# Mutating a minibinder against a Bacillota HD domain-containing protein

Target, an HD domain-containing protein from Bacillota: MRQDIINYISKEVEFRCKQPSNFFGMGCFYHIKAVVNNAELIADRYNADREVVIIAAWLHDIASVTDYSLYEEHHIHGARIAEEILKELNYQPDKIKLVQQCIKNHRGSVLNGKQTKEEVCIADADAISHFDNVPSLLYLAYVKKNLDFIEGVEFVKNKLKRSFEKLSDESKELYKDKYQSVMKLLDY

Starting binder: PFDEYRRMLKKFAQEEDEYEAMKILKKLLKILQDILENSDLDPDEREELEKIIERTKSEIAVIFMFQ

In silico complex, binder last:
């Protein structure tokens, strides 16, 4: 495991997230860390390259946090930025390509076919993080969108349902109980 | 001035696409910052506007988390 690369990348991501020019604020860093943690937890289950998964998870939103103008096509720009960083660190070219594929395909909802175990890990880890942020979603529904009680509950439930439905079959089985517990809490 | 803000808020509330919602929040934030910078506000009005700006930044962070 290239721990030197992981340490460098985590510091670089934190640095870019802290910049005043980062439109998304420090919330982006905490989201990225949650995805890294989720991806690490499931990588062994998927028999995926753990090193690639950790690196890809750290880098998956790198375009967005670097420059807001890159946000709309962040999957393309992020793959380019990741290549630049990893080449500078002398990472293996074949592993760089795997990381780039993970970044290009991490949205799950945009993609029709996740091709590698690593890609599945990143997409699932991102969606899984949503189940740990239900209070934030309730805040958005009631305070920011000013939805009434029924509308707010349905908004939150629909968001979480979409996150669960895009999970791979293996992650659906692993997180089914967690998902059902959250949905049951919101039923009333 | 505040009429445009309110129209954009309604547009934000109805938008389900996360990228379009983020574009709306960016415009809302700019409207609020322009009002803060260019209006003759008393201390209470200024404080209220600053709170609205911070809440808008919080929404940006939440939408980012769920993209």
């Amino acid at each position: 495991m290239r721990q030197d690369i992981i340490n460098y990348i985590s510091k670089e991501v934190e640095f870019r997230c802290k910049q005043p020019s980062n439109f998304f604020g420090m919330g982006c860093f905490y989201h990225i860390k949650a995805v890294v943690n989720n991806a690490e937890l499931i990588a062994d289950r998927y028999n995926a390259d753990r090193e690639v998964v950790i690196i890809a998870a750290w880098l998956h939103d790198i375009a967005s946090v670097t420059d807001y103008s890159l946000y709309e096509e962040h999957h393309i720009h992020g793959a380019r930025i990741a290549e630049e960083i990893l080449k500078e660190l002398n990472y293996q070219p074949d592993k760089i390509k795997l990381v780039q594929q993970c970044i290009k395909n991490h949205r799950g909802s945009v993609l029709n076919g996740k091709q590698t175990k690593e890609e599945v890990c990143i997409a699932d880890a991102d969606a899984i993080s949503h189940f740990d942020n239900v209070p934030s979603l309730l805040y958005l529904a009631y305070v920011k969108k000013n939805l009434d009680f029924i509308e707010g509950v349905e908004f939150v439930k629909n968001k979480l349902k979409r996150s669960f439905e895009k999970l791979s079959d293996e992650s659906k089985e692993l997180y089914k109980d967690k998902y059902q517990s959250v949905m049951k809490l919101l039923d009333y | 001035p505040f009429d445009e803000y309110r129209r954009m808020l309604k547009k934000f509330a109805q938008e389900e696409d996360e990228y379009e919602a983020m574009k709306i929040l960016k415009k809302l934030l700019k409207i609020l910052q322009d009002i803060l910078e260019n209006s003759d506000l008393d201390p209470d009005e200024r404080e209220e506007l600053e709170k609205i700006i911070e809440r808008t930044k919080s929404e940006i962070a939440v939408i980012f988390m769920f993209q």

All structures and outcomes here were computed rather than measured.

## 1. Phe66Thr

Following Phe66Thr, predicted binding to the target was reduced. Phe66, on the binder's third helix, had rested against target His130, Asn133, Leu137 and Lys159, whereas the variant could not be placed reliably. Threonine's short, β-branched shape may have fitted this patch poorly. The starting design remained the incumbent.

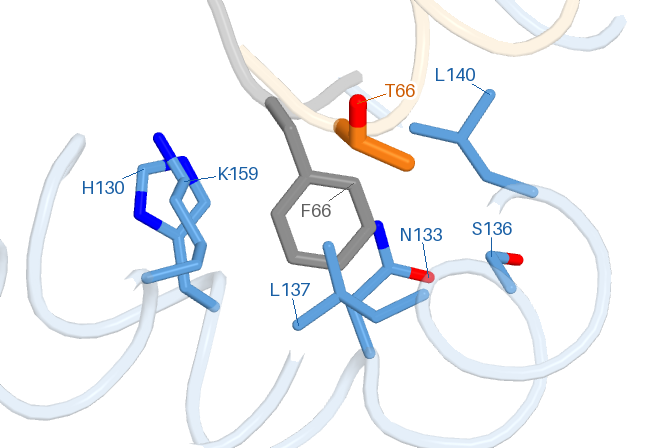
Phe66Thr, with the old side chain gray, the new one orange, and target residues including His130, Asn133 and Leu137 blue. Throughout, dashed lines are the polar contacts of just the one model drawn; the text counts only contacts that most of the models share.

## 2. Phe64Tyr

After Phe64Tyr, predicted affinity was about level with the incumbent's, so phenylalanine stayed. On helix 3, tyrosine kept the ring's contacts with target Phe24, Cys28, His31 and Asp61, reached Tyr71 and hydrogen-bonded to Asp61. The cost of stripping water from its hydroxyl may have cancelled that bond's benefit.

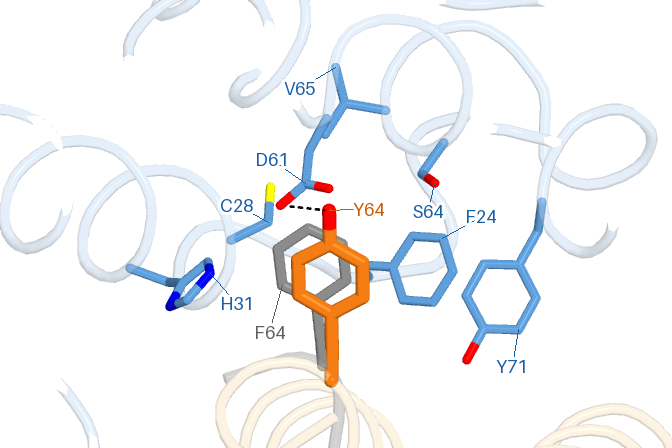
Phe64Tyr among target Phe24, Cys28, His31, Asp61 and Tyr71.

## 3. Phe12Tyr

Here Phe12Tyr kept modelled binding steady and was not adopted. This helix 1 ring exchanged its contact with target Leu140 for one with Lys145, suggesting that either aromatic side chain could find a comparable resting place.

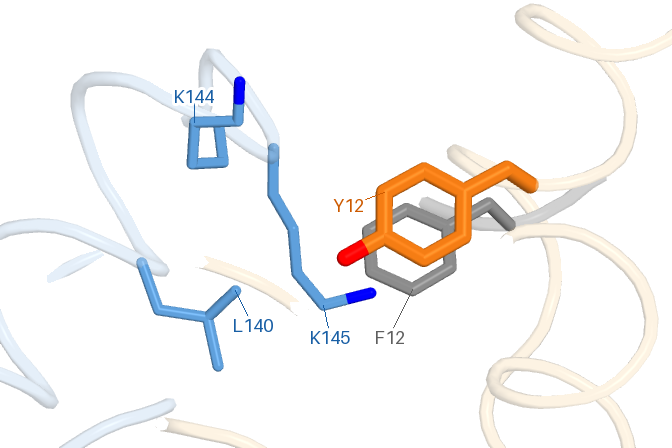
Phe12Tyr beside target Leu140, Lys144 and Lys145.

## 4. Phe64Leu

Following Phe64Leu, computed binding was weaker, and the incumbent stood. Phenylalanine had nestled among target Phe24, Cys28, His31 and Asp61, but leucine gave no dependable bound structure. Hydrophobicity alone apparently could not replace a flat ring.

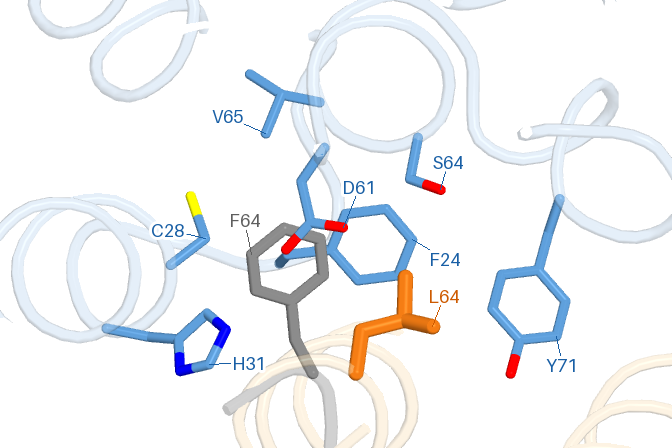
Phe64Leu with target Phe24, Cys28, His31 and Asp61.

## 5. Met22Phe

After Met22Phe, the binder lost predicted affinity, and the mutation was dropped. Met22, on helix 2, had lain against target Phe23, Phe24 and Tyr71. The variant's placement was uncertain, perhaps because a rigid ring could not follow that aromatic surface as flexible methionine did.

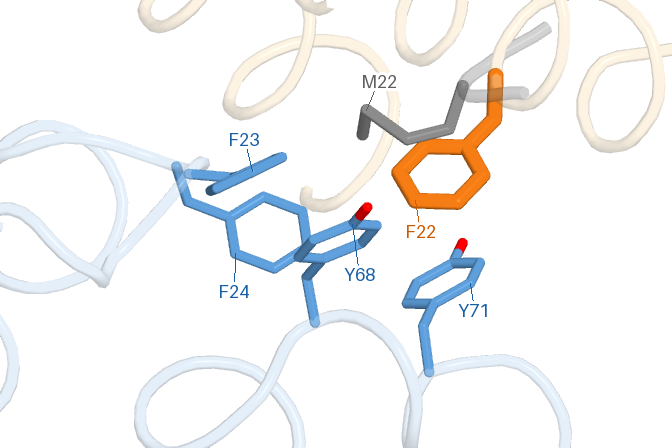
Met22Phe near target Phe23, Phe24, Tyr68 and Tyr71.

## 6. Phe12Ile

Here Phe12Ile lowered predicted binding and was set aside. It removed the ring that had touched target Leu140, and no convincing complex emerged. Since tyrosine was tolerated, this position probably valued an aromatic side chain's reach or shape.

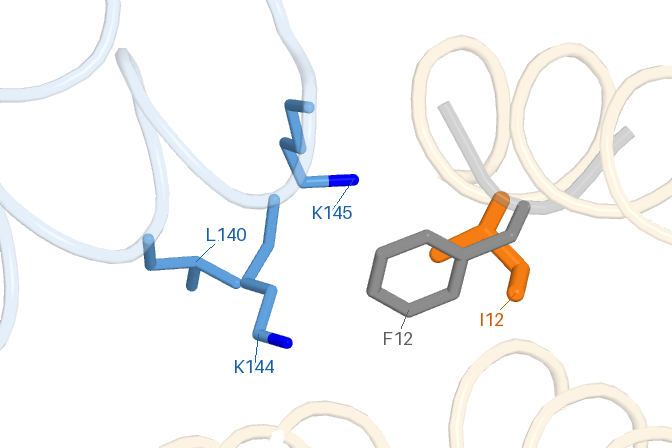
Phe12Ile laid onto the earlier design's pose, with target Leu140, Lys144 and Lys145.

## 7. Lys26Arg

Following Lys26Arg, predicted binding was enhanced, making this variant the incumbent. On helix 2, lysine had leaned on target Phe23 and Tyr68. Arginine hydrogen-bonded to Tyr68, lay against Tyr71 and formed a salt bridge with Glu72. Its flat, charged guanidinium group plausibly suited this mixture of rings and acid.

The binder also shifted. Its Glu16 and Glu18 engaged target Arg162, while its Phe12 left target Leu140 and its Tyr19 lost packing against target Tyr71 and Glu72. The gain therefore need not have been purely local.

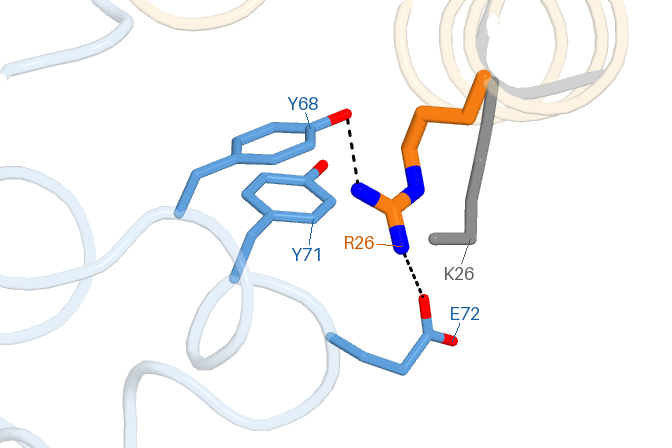
Lys26Arg with target Tyr68, Tyr71 and Glu72, the old binder laid onto the new pose.

## 8. Glu15Arg

After Glu15Arg, predicted affinity fell far below the incumbent's, so glutamate stayed. This loop residue had made a backbone hydrogen bond to target Lys145, and the variant had no trustworthy placement. Putting a positive charge near that lysine may have caused repulsion.

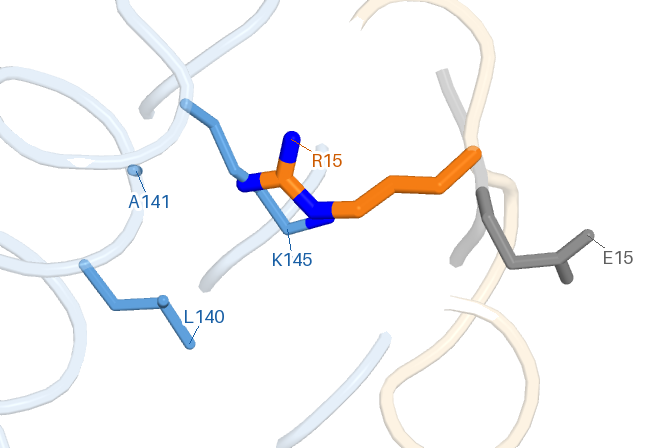
Glu15Arg laid onto the earlier design's pose, near target Leu140, Ala141 and Lys145.

## 9. Met65Leu

Here Met65Leu left computed binding essentially unchanged and was not kept. Methionine on helix 3 had touched target Gly27, while leucine touched His31. One modest nonpolar contact seemed as useful as the other.

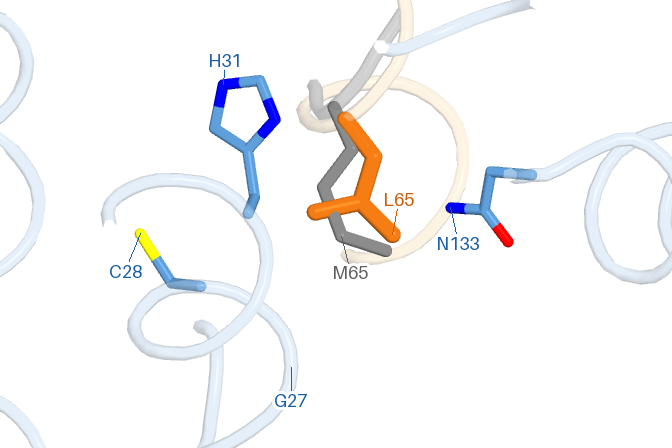
Met65Leu beside target Gly27, Cys28, His31 and Asn133.

## 10. Phe64Trp

Following Phe64Trp, modelled binding was reduced, and the incumbent held. In the shifted complex, Phe64 contacted target Phe24, Asp61, Ser64 and Tyr71. Tryptophan added Cys28 and His31 but lost Tyr71, and binder Met65 came away from target Gly27. The larger ring may have fitted less well despite its extra neighbors.

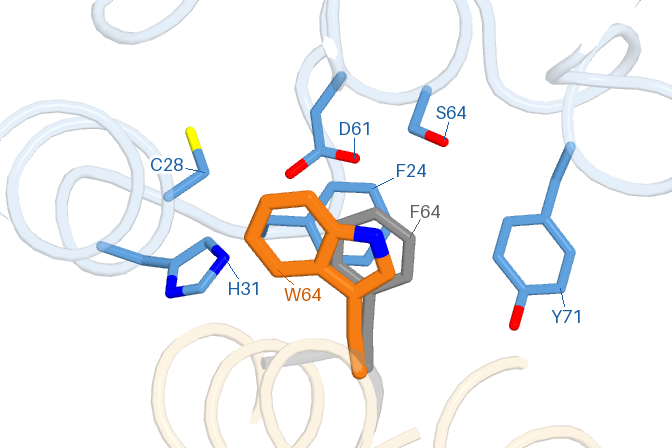
Phe64Trp among target Phe24, Cys28, His31, Asp61, Ser64 and Tyr71.

## 11. Phe64Met

After Phe64Met, the binder showed a large loss in predicted affinity, and the mutation was discarded. Methionine retained contact with target Phe24 and Asp61 but not Ser64 or Tyr71. Together, the substitutions here suggested a pocket sized for a single six-membered ring.

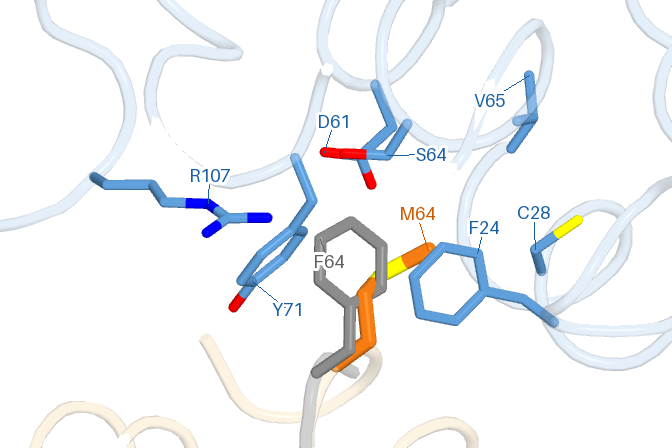
Phe64Met with target Phe24, Asp61, Ser64 and Tyr71.

## 12. Arg26Gly

Here Arg26Gly sharply lowered predicted binding, so arginine remained. Glycine removed the side chain that had engaged target Tyr68, Tyr71 and Glu72, and the bound arrangement became uncertain. It may also have loosened helix 2.

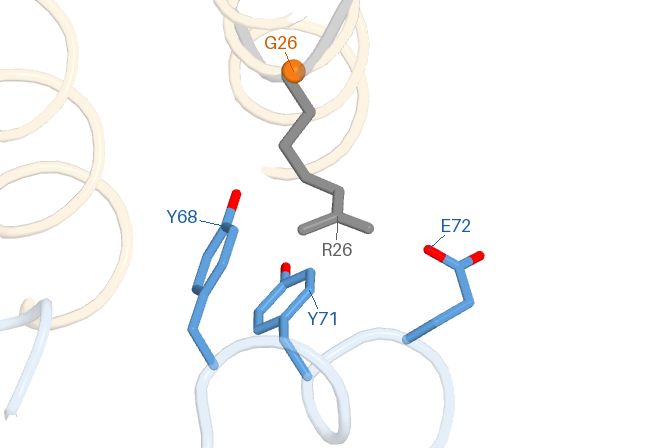
Arg26Gly laid onto the earlier design's pose, with target Tyr68, Tyr71 and Glu72.

## 13. Phe66Asn

Following Phe66Asn, computed binding was enhanced, and the mutation joined Arg26 in the incumbent. Asparagine gave up target His130 and Asn133, but kept the packing against Ser136 and Leu137 and the backbone hydrogen bond to Lys159. It also reached Leu140 and hydrogen-bonded to Ser136. Elsewhere, binder Arg26, Val62 and Phe64 gained packing against target Tyr68, Lys144 and Cys28, respectively.

Because threonine had fared worse in the starting design, being small and polar was probably not enough. The amide's geometry may have mattered, although the two mutations were tried in different poses.

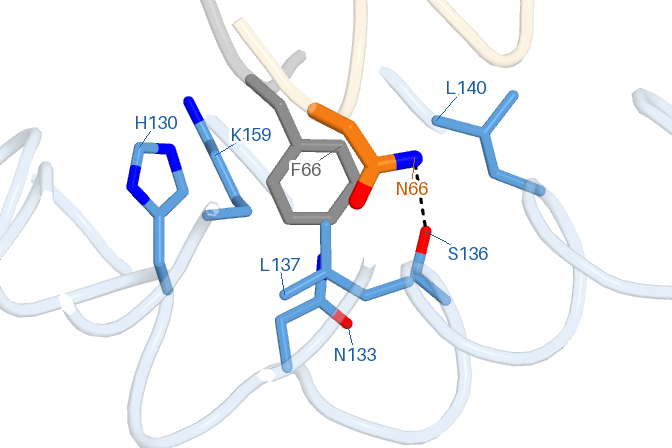
Phe66Asn among target His130, Asn133, Ser136, Leu137, Leu140 and Lys159.

## 14. Ala61Ile

After Ala61Ile, predicted affinity dropped below the incumbent's, and alanine was retained. Both residues touched target Phe24 from helix 3, but target Cys28 now met binder Met65 instead of Phe64. The added bulk may have nudged the helix from its better fit.

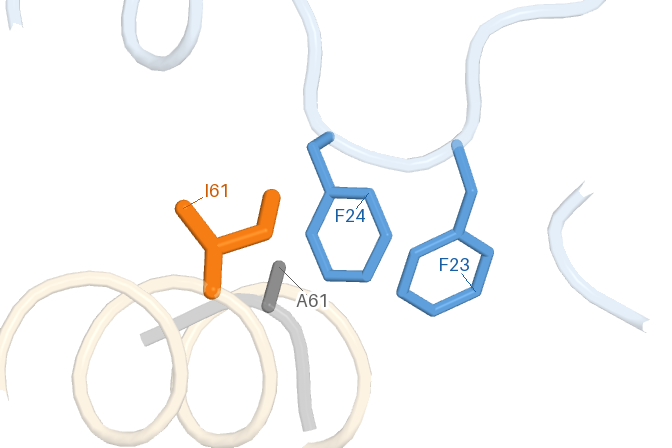
Ala61Ile beside target Phe23 and Phe24.

## 15. Ile63Thr

Here Ile63Thr raised modelled binding and was carried forward. Isoleucine on helix 3 had pressed against target Leu140, which threonine only grazed. Binder Asn66 gained hydrogen bonds to the backbone of target Ser136 and Leu137, while binder Glu18 lost its salt bridge to target Arg162. The smaller side chain perhaps let Asn66 settle more closely.

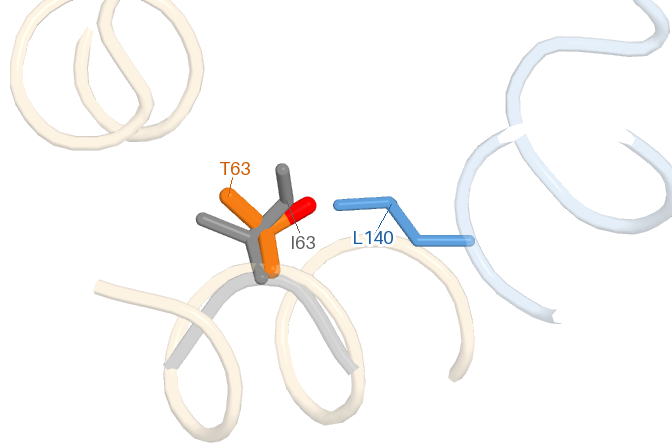
Ile63Thr next to target Leu140.

## 16. Glu59Lys

Following Glu59Lys, predicted binding was about unaltered, and the incumbent stayed. Both helix 3 residues lay against target Lys144. The new lysine hydrogen-bonded to that residue's backbone, but binder Arg55 and Asn66 lost bonds to the backbone of target Val143 and Leu137, respectively. These changes may have balanced out.

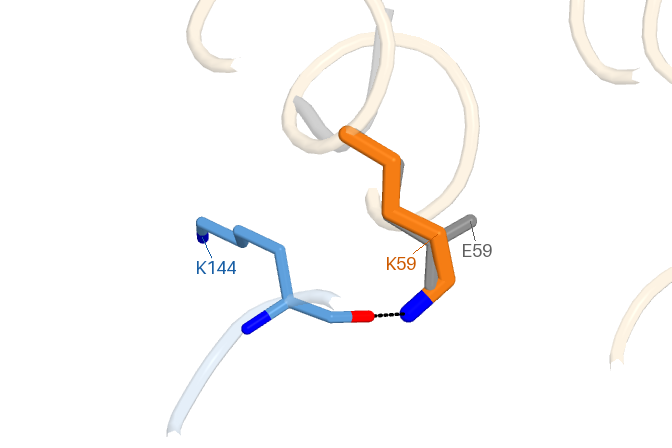
Glu59Lys next to target Lys144.

## 17. Glu15Asp

After Glu15Asp, the binder showed a loss in predicted affinity, so the mutation was dropped. Aspartate preserved both the negative charge and the loop's backbone hydrogen bond to target Lys145, so the contacts did not explain the loss.

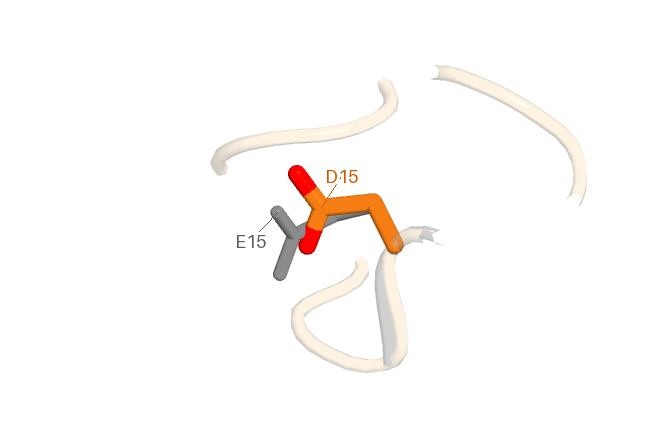
Glu15Asp, with no target residue close enough to be drawn.

## The final design and what the predictions favored

The best design combined Lys26Arg, Phe66Asn and Ile63Thr, and its predicted binding was far better than the starting design's.

Final binder: PFDEYRRMLKKFAQEEDEYEAMKILRKLLKILQDILENSDLDPDEREELEKIIERTKSEIAVTFMNQ

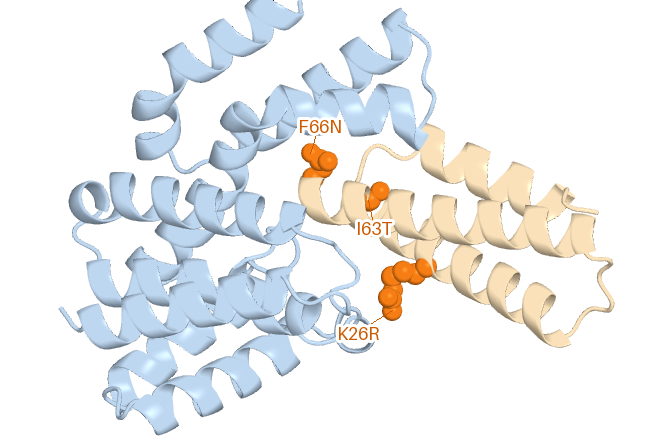
The final complex, with the target pale blue, the binder pale orange, and the changed side chains Arg26, Thr63 and Asn66 as orange spheres.

The predictions favored two anchors on the binder: arginine at 26, facing target Tyr68, Tyr71 and Glu72, and phenylalanine or tyrosine at 64, beside target Phe24 and Asp61. They also favored asparagine at 66 to hydrogen-bond around target Ser136, with compact residues nearby, alanine at 61 and threonine at 63. Near target Lys145, the binder did best with an aromatic ring at 12 and glutamate at 15. Binder positions 59 and 65 each tolerated the one replacement tried.

The changes to avoid, by these predictions, were glycine at 26, nonaromatic or oversized side chains at 64, extra bulk at 22 or 61, isoleucine at 12, threonine at 66, and aspartate or especially arginine at 15.